The target was an Imm33-like domain-containing protein from Pseudomonadota, or possibly one domain of it. Its binding site consisted of strands bearing aromatic and aliphatic side chains, bordered by loops, one of them rich in aspartate.

Target sequence: MTDDPVAMRERQEAVCARYGLRAAEPEDMVAVAMSTLGKAPVYGTRVMLSEGRNVSWFFHCGEYSDADDFYQPLHVAHLSTFLPLVLPYLMLPAGARFIIDDTGYEDIWMDLPDNEASA

Starting design, a helical minibinder of 83 residues: MTREEAIAELERIIDEFPNLSPAQKENAKALVREGFMDPPAFVKVIKKKGLKSSYDWLSLILSLIGKAIMLIQKDKIERRYNR

In silico complex, binder last:
């Protein structure tokens, strides 16, 4: 995507601002379903963490599986190699969900426990 | 085996992994304490599977957390994708 860290940070902040959300730094580690890379769409979920934990982002592509080895840990620095499509969304705060694909489809929402959810 | 005994055993196993940084060890321990899985059952899964590397151990923890996240949301999320 972008080869400039400052430009990517500006894009990340712009994504948050577009949805009225306060940007939050990602942790050093994310969870990625590596076996699903290359499929569409890409799903992201950022869960709230208890103090002391440092994995909040979960990404998978295409079909979810409940296999015991579906997600793998990945250092965030490697996302540009393995799943660059999610980079603009990394600053979305805990509770964020998204669905994106490589055609420009983008659906972002917050899974907030105090709101009346649609389902 | 009690919940506390199982947690202590899992933390001991985590501490013995030579390829985890101190921060990674603390993250794994926090996931175990706050995990969505019964710790005694998790000890049995680890021993049965013979997980030897810290990477495989962390993948199991993350996959179990991911399962809990998706248990109630998979249907809603899939219906939401309008392609």

All structures and binding outcomes here were computed, and none was measured experimentally. Each trial mutated the parent sequence, meaning the best binder up to that point.

## Trial 1: Glu26, Leu64, Tyr81

The mutations were Glu26 to Asn, Leu64 to Phe and Tyr81 to Leu. Glu26 (helix 2) had no stable target contact, and Leu64 (helix 4) grazed target Asp68. Tyr81 (helix 5) lay against target Pro41, Ile99 and Tyr105 and hydrogen-bonded to Asp101.

The change seemed to do little to predicted binding, and the parent sequence was kept. Asn26 and Phe64 added no contacts, while Leu81 met target Tyr43 and Ile99. That hydrophobic packing may have offset the lost hydrogen bond.

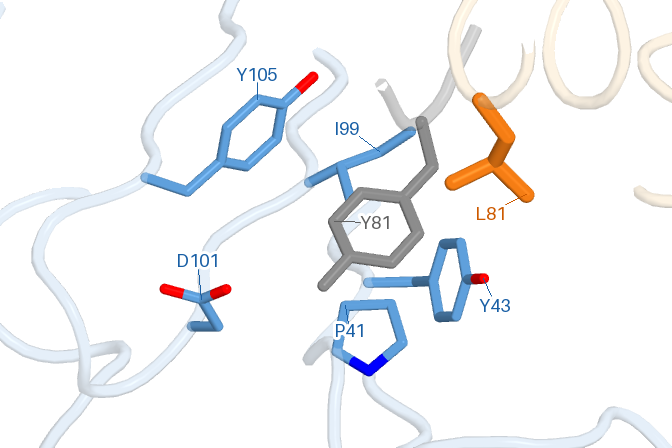
Tyr81 to Leu, with the old side chain in gray, the new in orange, and target Pro41, Tyr43, Ile99, Asp101 and Tyr105 in blue. These views use one predicted model apiece and draw its polar contacts as dashes; the discussion ignores those that don't recur across predictions.

## Trial 2: Glu26, Leu62, Tyr81

Glu26 to Pro was combined with Leu62 to Phe and Tyr81 to Phe. Leu62 (helix 4) sat among target Ala31, Val55, Phe58 and Pro73.

Predicted affinity came out behind that of the parent sequence. The variant could not be placed reliably, leaving the cause open. Phenylalanine may have crowded the pocket around position 62, but proline also disrupts helices, and Phe81 lacked the hydroxyl that had bonded to target Asp101.

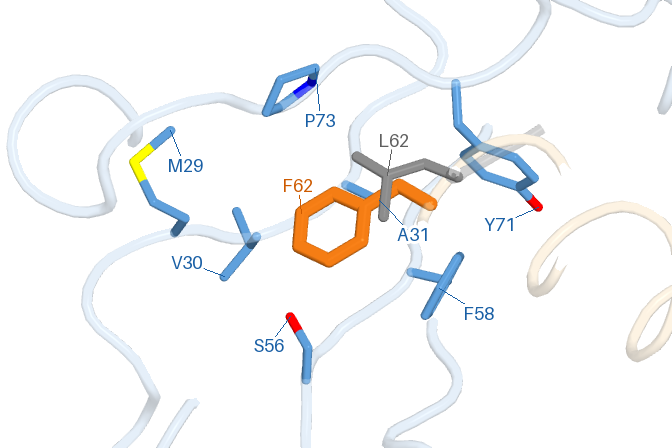
Leu62 to Phe near target Ala31, Phe58, Tyr71 and Pro73.

## Trial 3: Asn27, Ser63

This trial made Asn27 to Arg and Ser63 to Gln. Asn27 (helix 2) touched target Asn54, and Ser63 (helix 4) hydrogen-bonded to the backbone of target Asp68, Phe70 and Tyr71.

Following these mutations, the complex showed impaired predicted binding, with no dependable binding geometry. Glutamine was plausibly too long to reproduce serine's close fit to the loop, although Arg27 may have contributed.

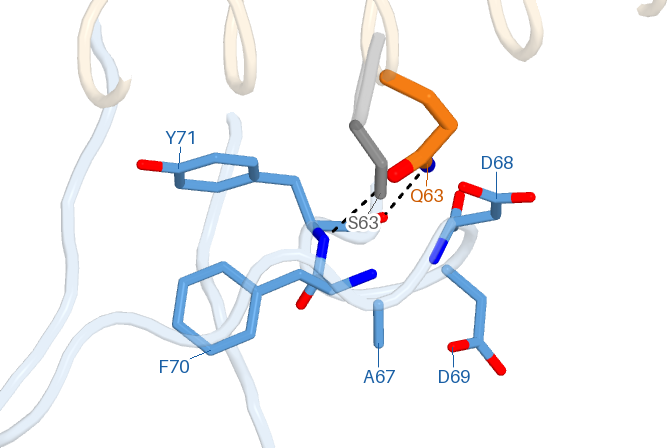
Ser63 to Gln beside the target loop from Ala67 through Tyr71.

## Trial 4: Ser63, Lys67

Ser63 to Ala was paired with Lys67 to Met. Lys67 (helix 4) rested against target Asp66, and its backbone hydrogen-bonded to target Tyr64.

The pair seemed to hurt predicted binding, and the binder's placement was uncertain. Alanine is small enough for position 63 but has no hydroxyl, so lost bonds to the target loop were a likely cause. The effect of Met67 was not isolated.

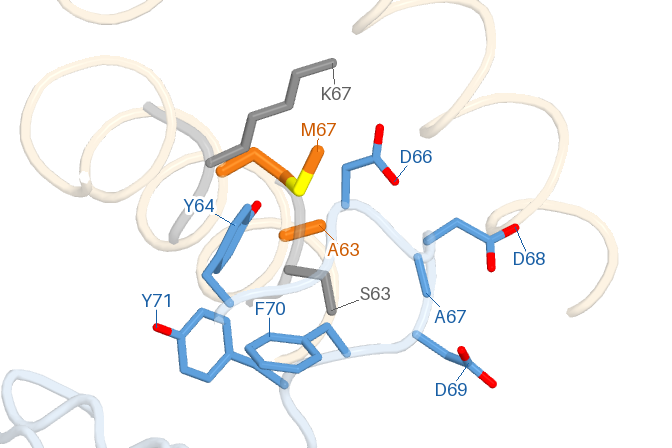
Ser63 to Ala and Lys67 to Met near target Tyr64, Asp66, Asp68, Phe70 and Tyr71.

## Trial 5: Tyr81

Tyr81 to Ser alone replaced the ring that lay against target Pro41, Ile99 and Tyr105.

Set against the parent sequence, the variant came out behind in computed affinity, and no reliable complex emerged. Since leucine had been tolerated in trial 1, the position probably needed hydrophobic bulk, which serine could not supply.

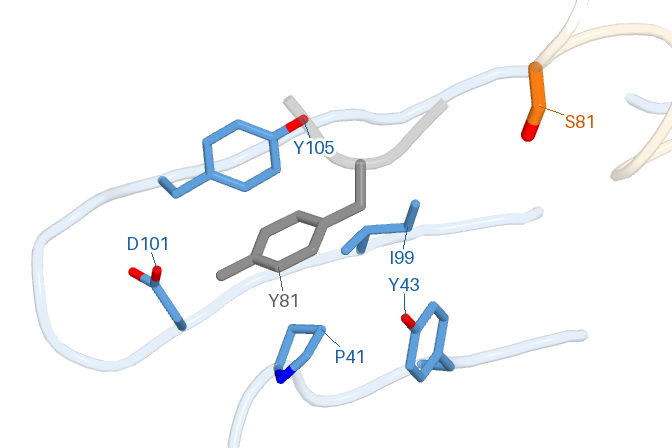
Tyr81 to Ser, overlaid on the parent's pose, with target Pro41, Tyr43, Ile99, Asp101 and Tyr105.

## Trial 6: Phe17, Gln24, Ile72

The mutations were Phe17 to Asn and Ile72 to Leu, both in loops, and Gln24 to Glu in helix 2. None of the old residues touched the target consistently.

Afterward, the modelled complex showed improved binding, and the variant became the parent sequence. The new residues also stayed off the target. Elsewhere, binder Glu34 and Ser59 gained hydrogen bonds to the backbone of target Ser50 and Tyr71, respectively, and binder Ile69 reached target Thr45. The benefit was presumably indirect.

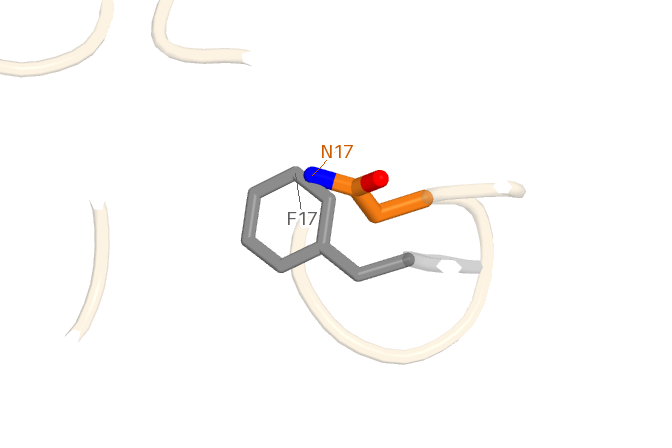
Phe17 to Asn, with the old binder overlaid on the new pose and no target residue close enough to draw.

## Trial 7: Glu34, Ser59, Ile77

This trial combined Glu34 to Val, Ser59 to Ile and Ile77 to Leu. Glu34 (helix 2) touched target Leu49 and hydrogen-bonded to Ser50, while Ser59 (helix 4) bonded to the backbone of target Tyr71. Ile77 (helix 5) nestled among target Tyr43, Arg97 and Trp109.

The change seemed to weaken predicted binding. Val34 lost touch with the target, Ile59 traded the hydrogen bond for contact with target Asp69, and Leu77 met target Tyr43, Ile99 and Trp109. The lost polar contacts were a likelier cause than the conservative swap at 77.

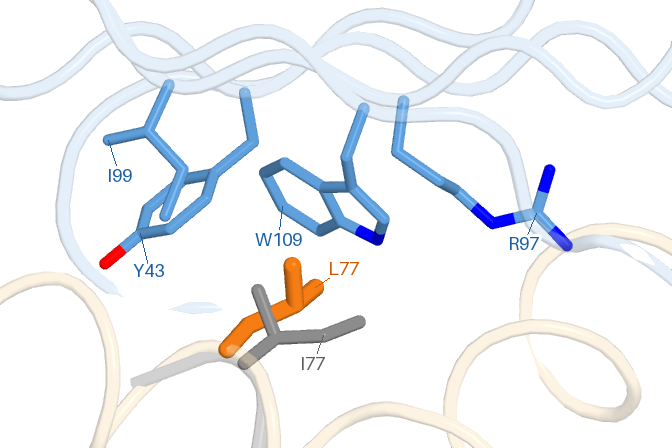
Ile77 to Leu among target Tyr43, Arg97, Ile99 and Trp109.

## Trial 8: Leu72

Leu72 to His altered a loop residue with no lasting target contact.

Predicted affinity came out about even with the parent sequence, which was retained. His72 did not engage the target either. A new salt bridge from binder Lys49 to target Asp68 may have helped balance contacts lost by binder Glu34.

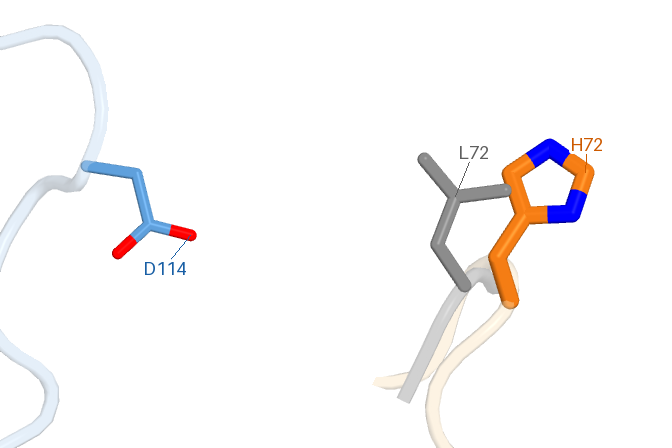
Leu72 to His near target Asp114.

## Trial 9: Lys49, Lys76, Glu78

The mutations were Lys49 to Leu, Lys76 to Arg and Glu78 to Ile. Lys49 (helix 3) lay against target Asp68. In helix 5, Lys76 brushed target Asn115, and Glu78 skimmed target Tyr43 and Tyr64.

Following these mutations, the complex showed greatly impaired predicted binding and could not be modelled with confidence. Removing a positive charge beside the acidic loop was one plausible cause, though none of the three was tested alone.

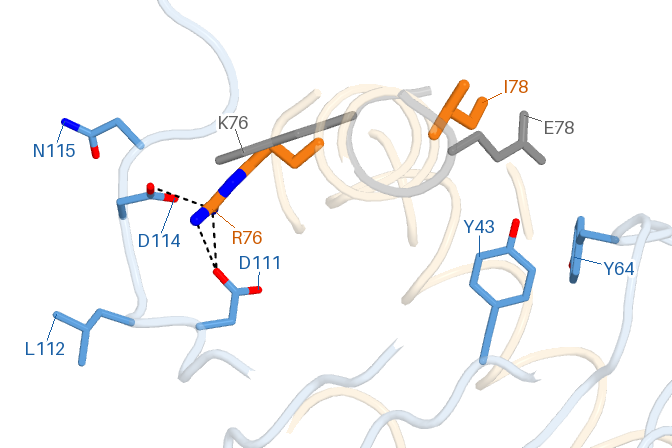
Lys76 to Arg and Glu78 to Ile near target Tyr43, Tyr64 and Asn115.

## Trial 10: Phe42, Ser59

Phe42 to Met accompanied Ser59 to Thr. Phe42 (helix 3) had no regular target contact, whereas Ser59 bonded to the backbone of target Tyr71.

The pair seemed to make little difference to predicted binding and was not carried forward. Met42 stayed off the target, Thr59 leaned on target Asp69, and binder Met70 reached target His60. Added packing may have compensated for the missing hydrogen bond.

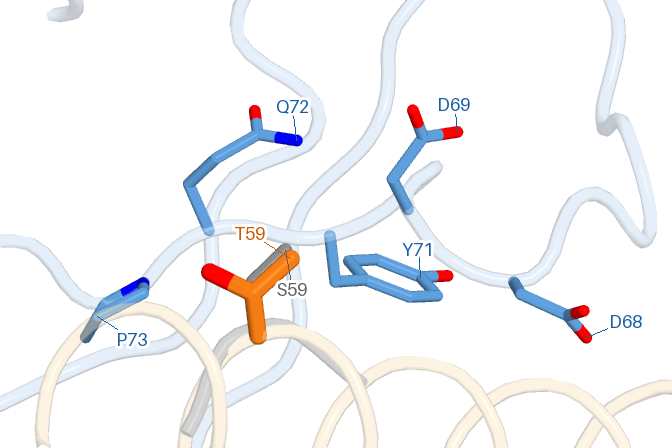
Ser59 to Thr beside target Asp69, Tyr71 and Gln72.

## Trial 11: Ala6, Tyr55, Lys67

This trial made Ala6 to Gly, Tyr55 to Phe and Lys67 to Arg. Ala6 (helix 1) was outside the interface, Tyr55 (helix 4) covered target Gln72 and Pro73, and Lys67 touched target Asp66.

The variant's expected affinity fell behind that of the parent sequence. Phe55 kept the same partners, and Arg67 added a hydrogen bond to the backbone of target Asp66 and a salt bridge to target Asp68. These contacts did not explain the decline. Glycine may have destabilized helix 1, and binder Glu34 and Arg80 both lost some contact.

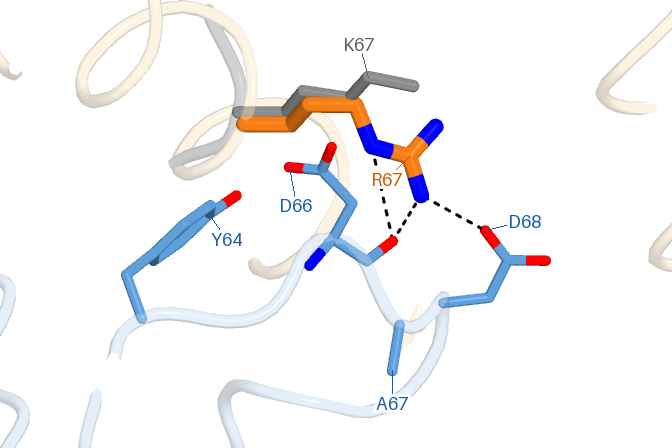
Lys67 to Arg with target Tyr64, Asp66, Ala67 and Asp68.

## Trial 12: Leu31, Lys74

Leu31 to Phe was paired with Lys74 to His. Leu31 (helix 2) had no persistent target contact, and Lys74 (helix 5) lay against target Tyr64.

With both mutations, the complex showed improved predicted binding, making this the parent sequence. Phe31 reached target Leu49, Arg53 and Val55, while His74 held no steady contact. The larger ring probably supplied the gain by covering surface that leucine had missed, although it was not tested separately.

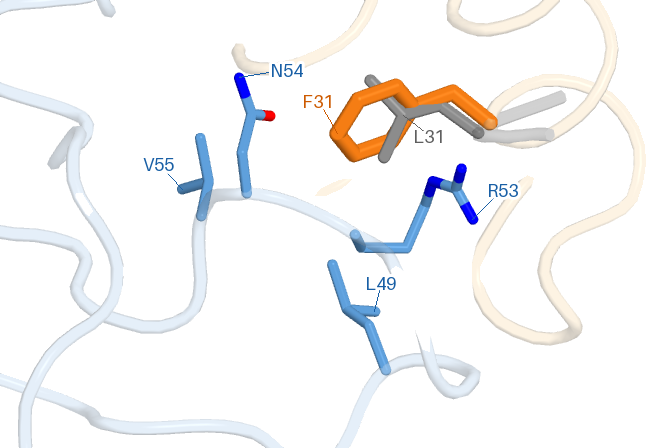
Leu31 to Phe beside target Leu49, Arg53, Asn54 and Val55.

## Trial 13: Phe31, Leu58, Arg83

The mutations were Phe31 to Tyr, Leu58 to Tyr and Arg83 to Pro. Phe31 covered target Leu49, Arg53 and Val55, Leu58 (helix 4) touched target Pro73, and the terminal Arg83 touched target Tyr105.

The change seemed to hurt modelled binding. Tyr58 and Pro83 kept the same partners. Tyr31 hydrogen-bonded to target Asn54 and Val55 but gave up packing against Leu49 and Val55, and binder Glu34 lost contacts nearby. Accommodating the hydroxyl may have cost more than its bonds returned.

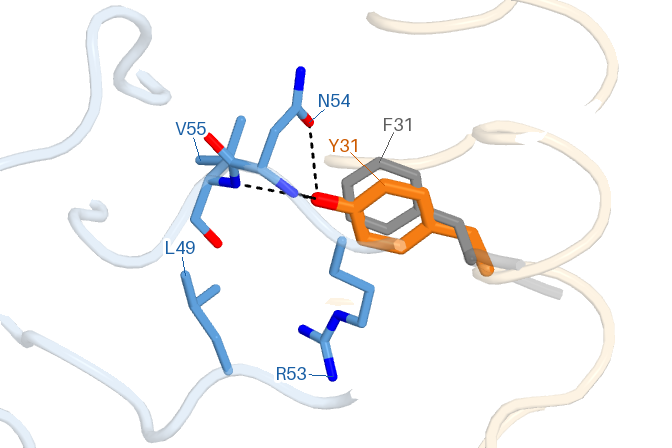
Phe31 to Tyr beside target Leu49, Arg53, Asn54 and Val55.

## Trial 14: Tyr55, Ser63, Gln73

This trial combined Tyr55 to Lys, Ser63 to Ile and Gln73 to Glu. Tyr55 rested on target Gln72 and Pro73, and Ser63 bonded to the acidic loop's backbone. Gln73, in a loop, touched target Arg97 and hydrogen-bonded to target Asp111.

Predicted affinity came out far behind that of the parent sequence. The binder shifted, Lys55 disengaged, and Ile63 met target Tyr71 and Pro73 without serine's hydrogen bonds. Glu73 formed a salt bridge with target Arg97 but sat near the like charge of Asp111. Lost anchoring and repulsion probably both contributed.

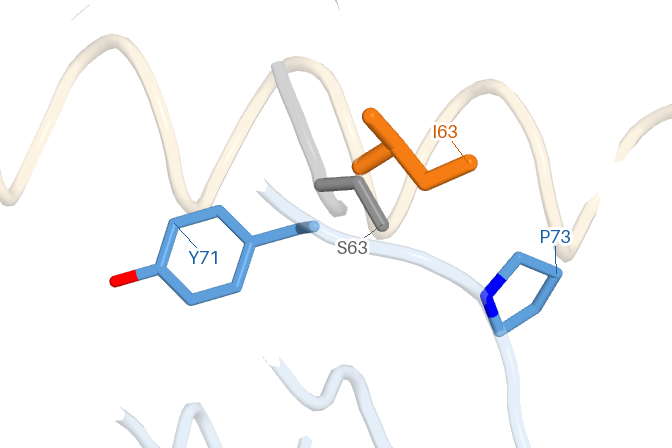
Ser63 to Ile near target Tyr71 and Pro73, with the old binder overlaid on the new pose.

## Trial 15: Phe36, Glu78, Tyr81

The mutations were Phe36 to Glu, Glu78 to Lys and Tyr81 to Arg. Phe36, in a loop, covered target Val47 and Leu49, and Glu78 had no stable partner. Tyr81 still occupied its hydrophobic patch and bonded to target Asp101.

Following the change, the complex showed severely impaired predicted binding. Glu36 formed a salt bridge with target Arg53, but neither Lys78 nor Arg81 engaged the target. Replacing two aromatic rings with charges likely removed more packing than the bridge could repay.

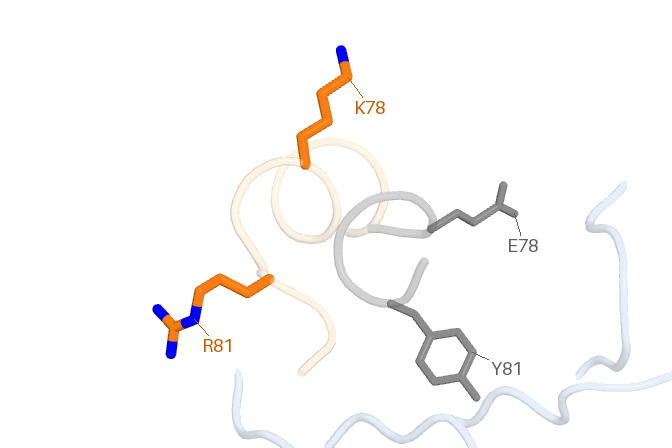
Tyr81 to Arg and Glu78 to Lys, with the old binder overlaid on the new pose and no target residue close enough to draw.

## Trial 16: Ser59

Ser59 to Thr was made alone, again replacing the serine bonded to the backbone of target Tyr71.

The mutation seemed to help predicted binding and entered the parent sequence. The hydrogen bond was lost, but binder Thr59 and Ser63 both gained contact with target Asp69, suggesting a closer fit to the loop. The even result in trial 10 may have reflected Met42 or the different parent sequence.

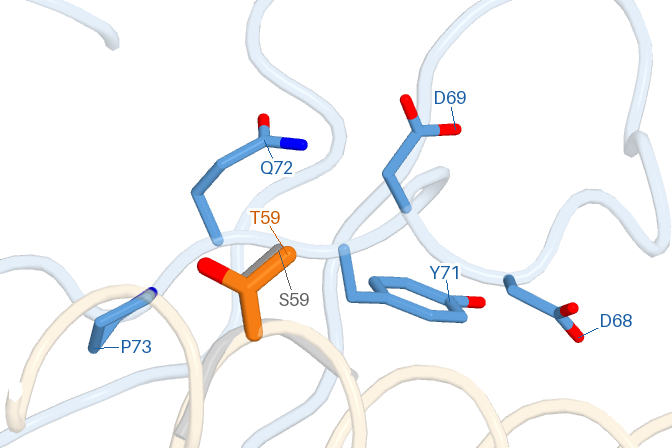
Ser59 to Thr with target Asp68, Asp69 and Tyr71.

## Trial 17: Leu10, Met37, His74

This trial made Leu10 to Ile, Met37 to Ile and His74 to Lys. Leu10 (helix 1) and Met37 (loop) had no sustained target contact, and His74 only grazed target Tyr64.

Computed affinity came out ahead of the parent sequence, and all three mutations were kept. Neither isoleucine engaged the target. The restored Lys74 lay against target Tyr64, and binder Lys49 gained a salt bridge to target Asp68. Either contact, or altered packing within the binder, could have helped.

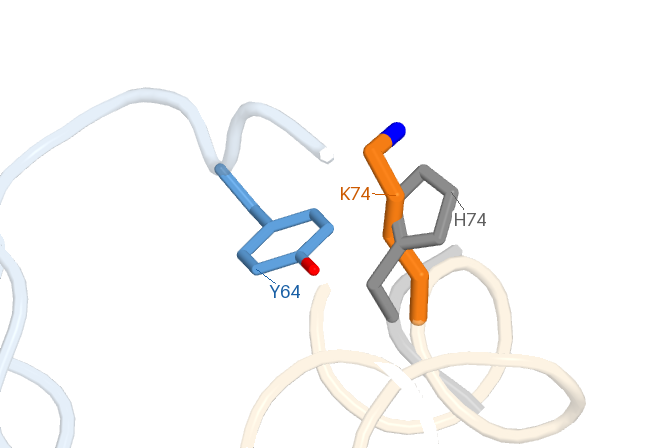
His74 to Lys beside target Tyr64.

## The best design

The trial 17 variant was the best overall, with predicted binding far better than the starting design's. It carried Leu10 to Ile, Phe17 to Asn, Gln24 to Glu, Leu31 to Phe, Met37 to Ile, Ser59 to Thr and Ile72 to Leu.

Final sequence: MTREEAIAEIERIIDENPNLSPAEKENAKAFVREGFIDPPAFVKVIKKKGLKSSYDWLTLILSLIGKAIMLLQKDKIERRYNR

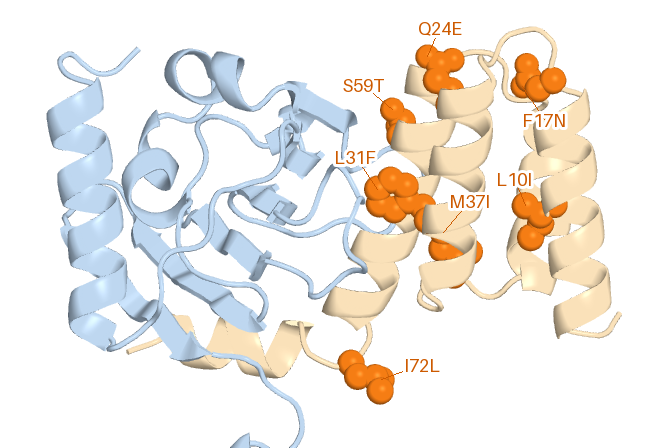
The final complex, with the target in pale blue, the binder in pale orange and side chains that differ from the start as orange spheres.

## What the predictions favored

Along the target's strands, the predictions favored hydrophobic side chains: binder Leu62, Ile65 and Ile69 around target Phe58, and binder Ile77 against target Tyr43 and Trp109. Position 81 appeared to need uncharged bulk, with tyrosine also bonding to target Asp101. Near target Leu49, the preferred binder had phenylalanines at 31 and 36, with Glu34 bonding to target Ser50 and Arg53.

At the acidic loop, the predictions favored small hydroxyl-bearing residues, Ser63 and Thr59, with binder Lys49 beside target Asp68 and binder Lys74 against nearby target Tyr64. Every variant that replaced Ser63 fared worse, though each carried other mutations.

The predictions argued against replacing that serine, shrinking position 81 to serine, putting charges in place of interface aromatics, or making Glu34 or Lys49 hydrophobic. New hydrogen bonds and salt bridges did not reliably compensate for lost packing.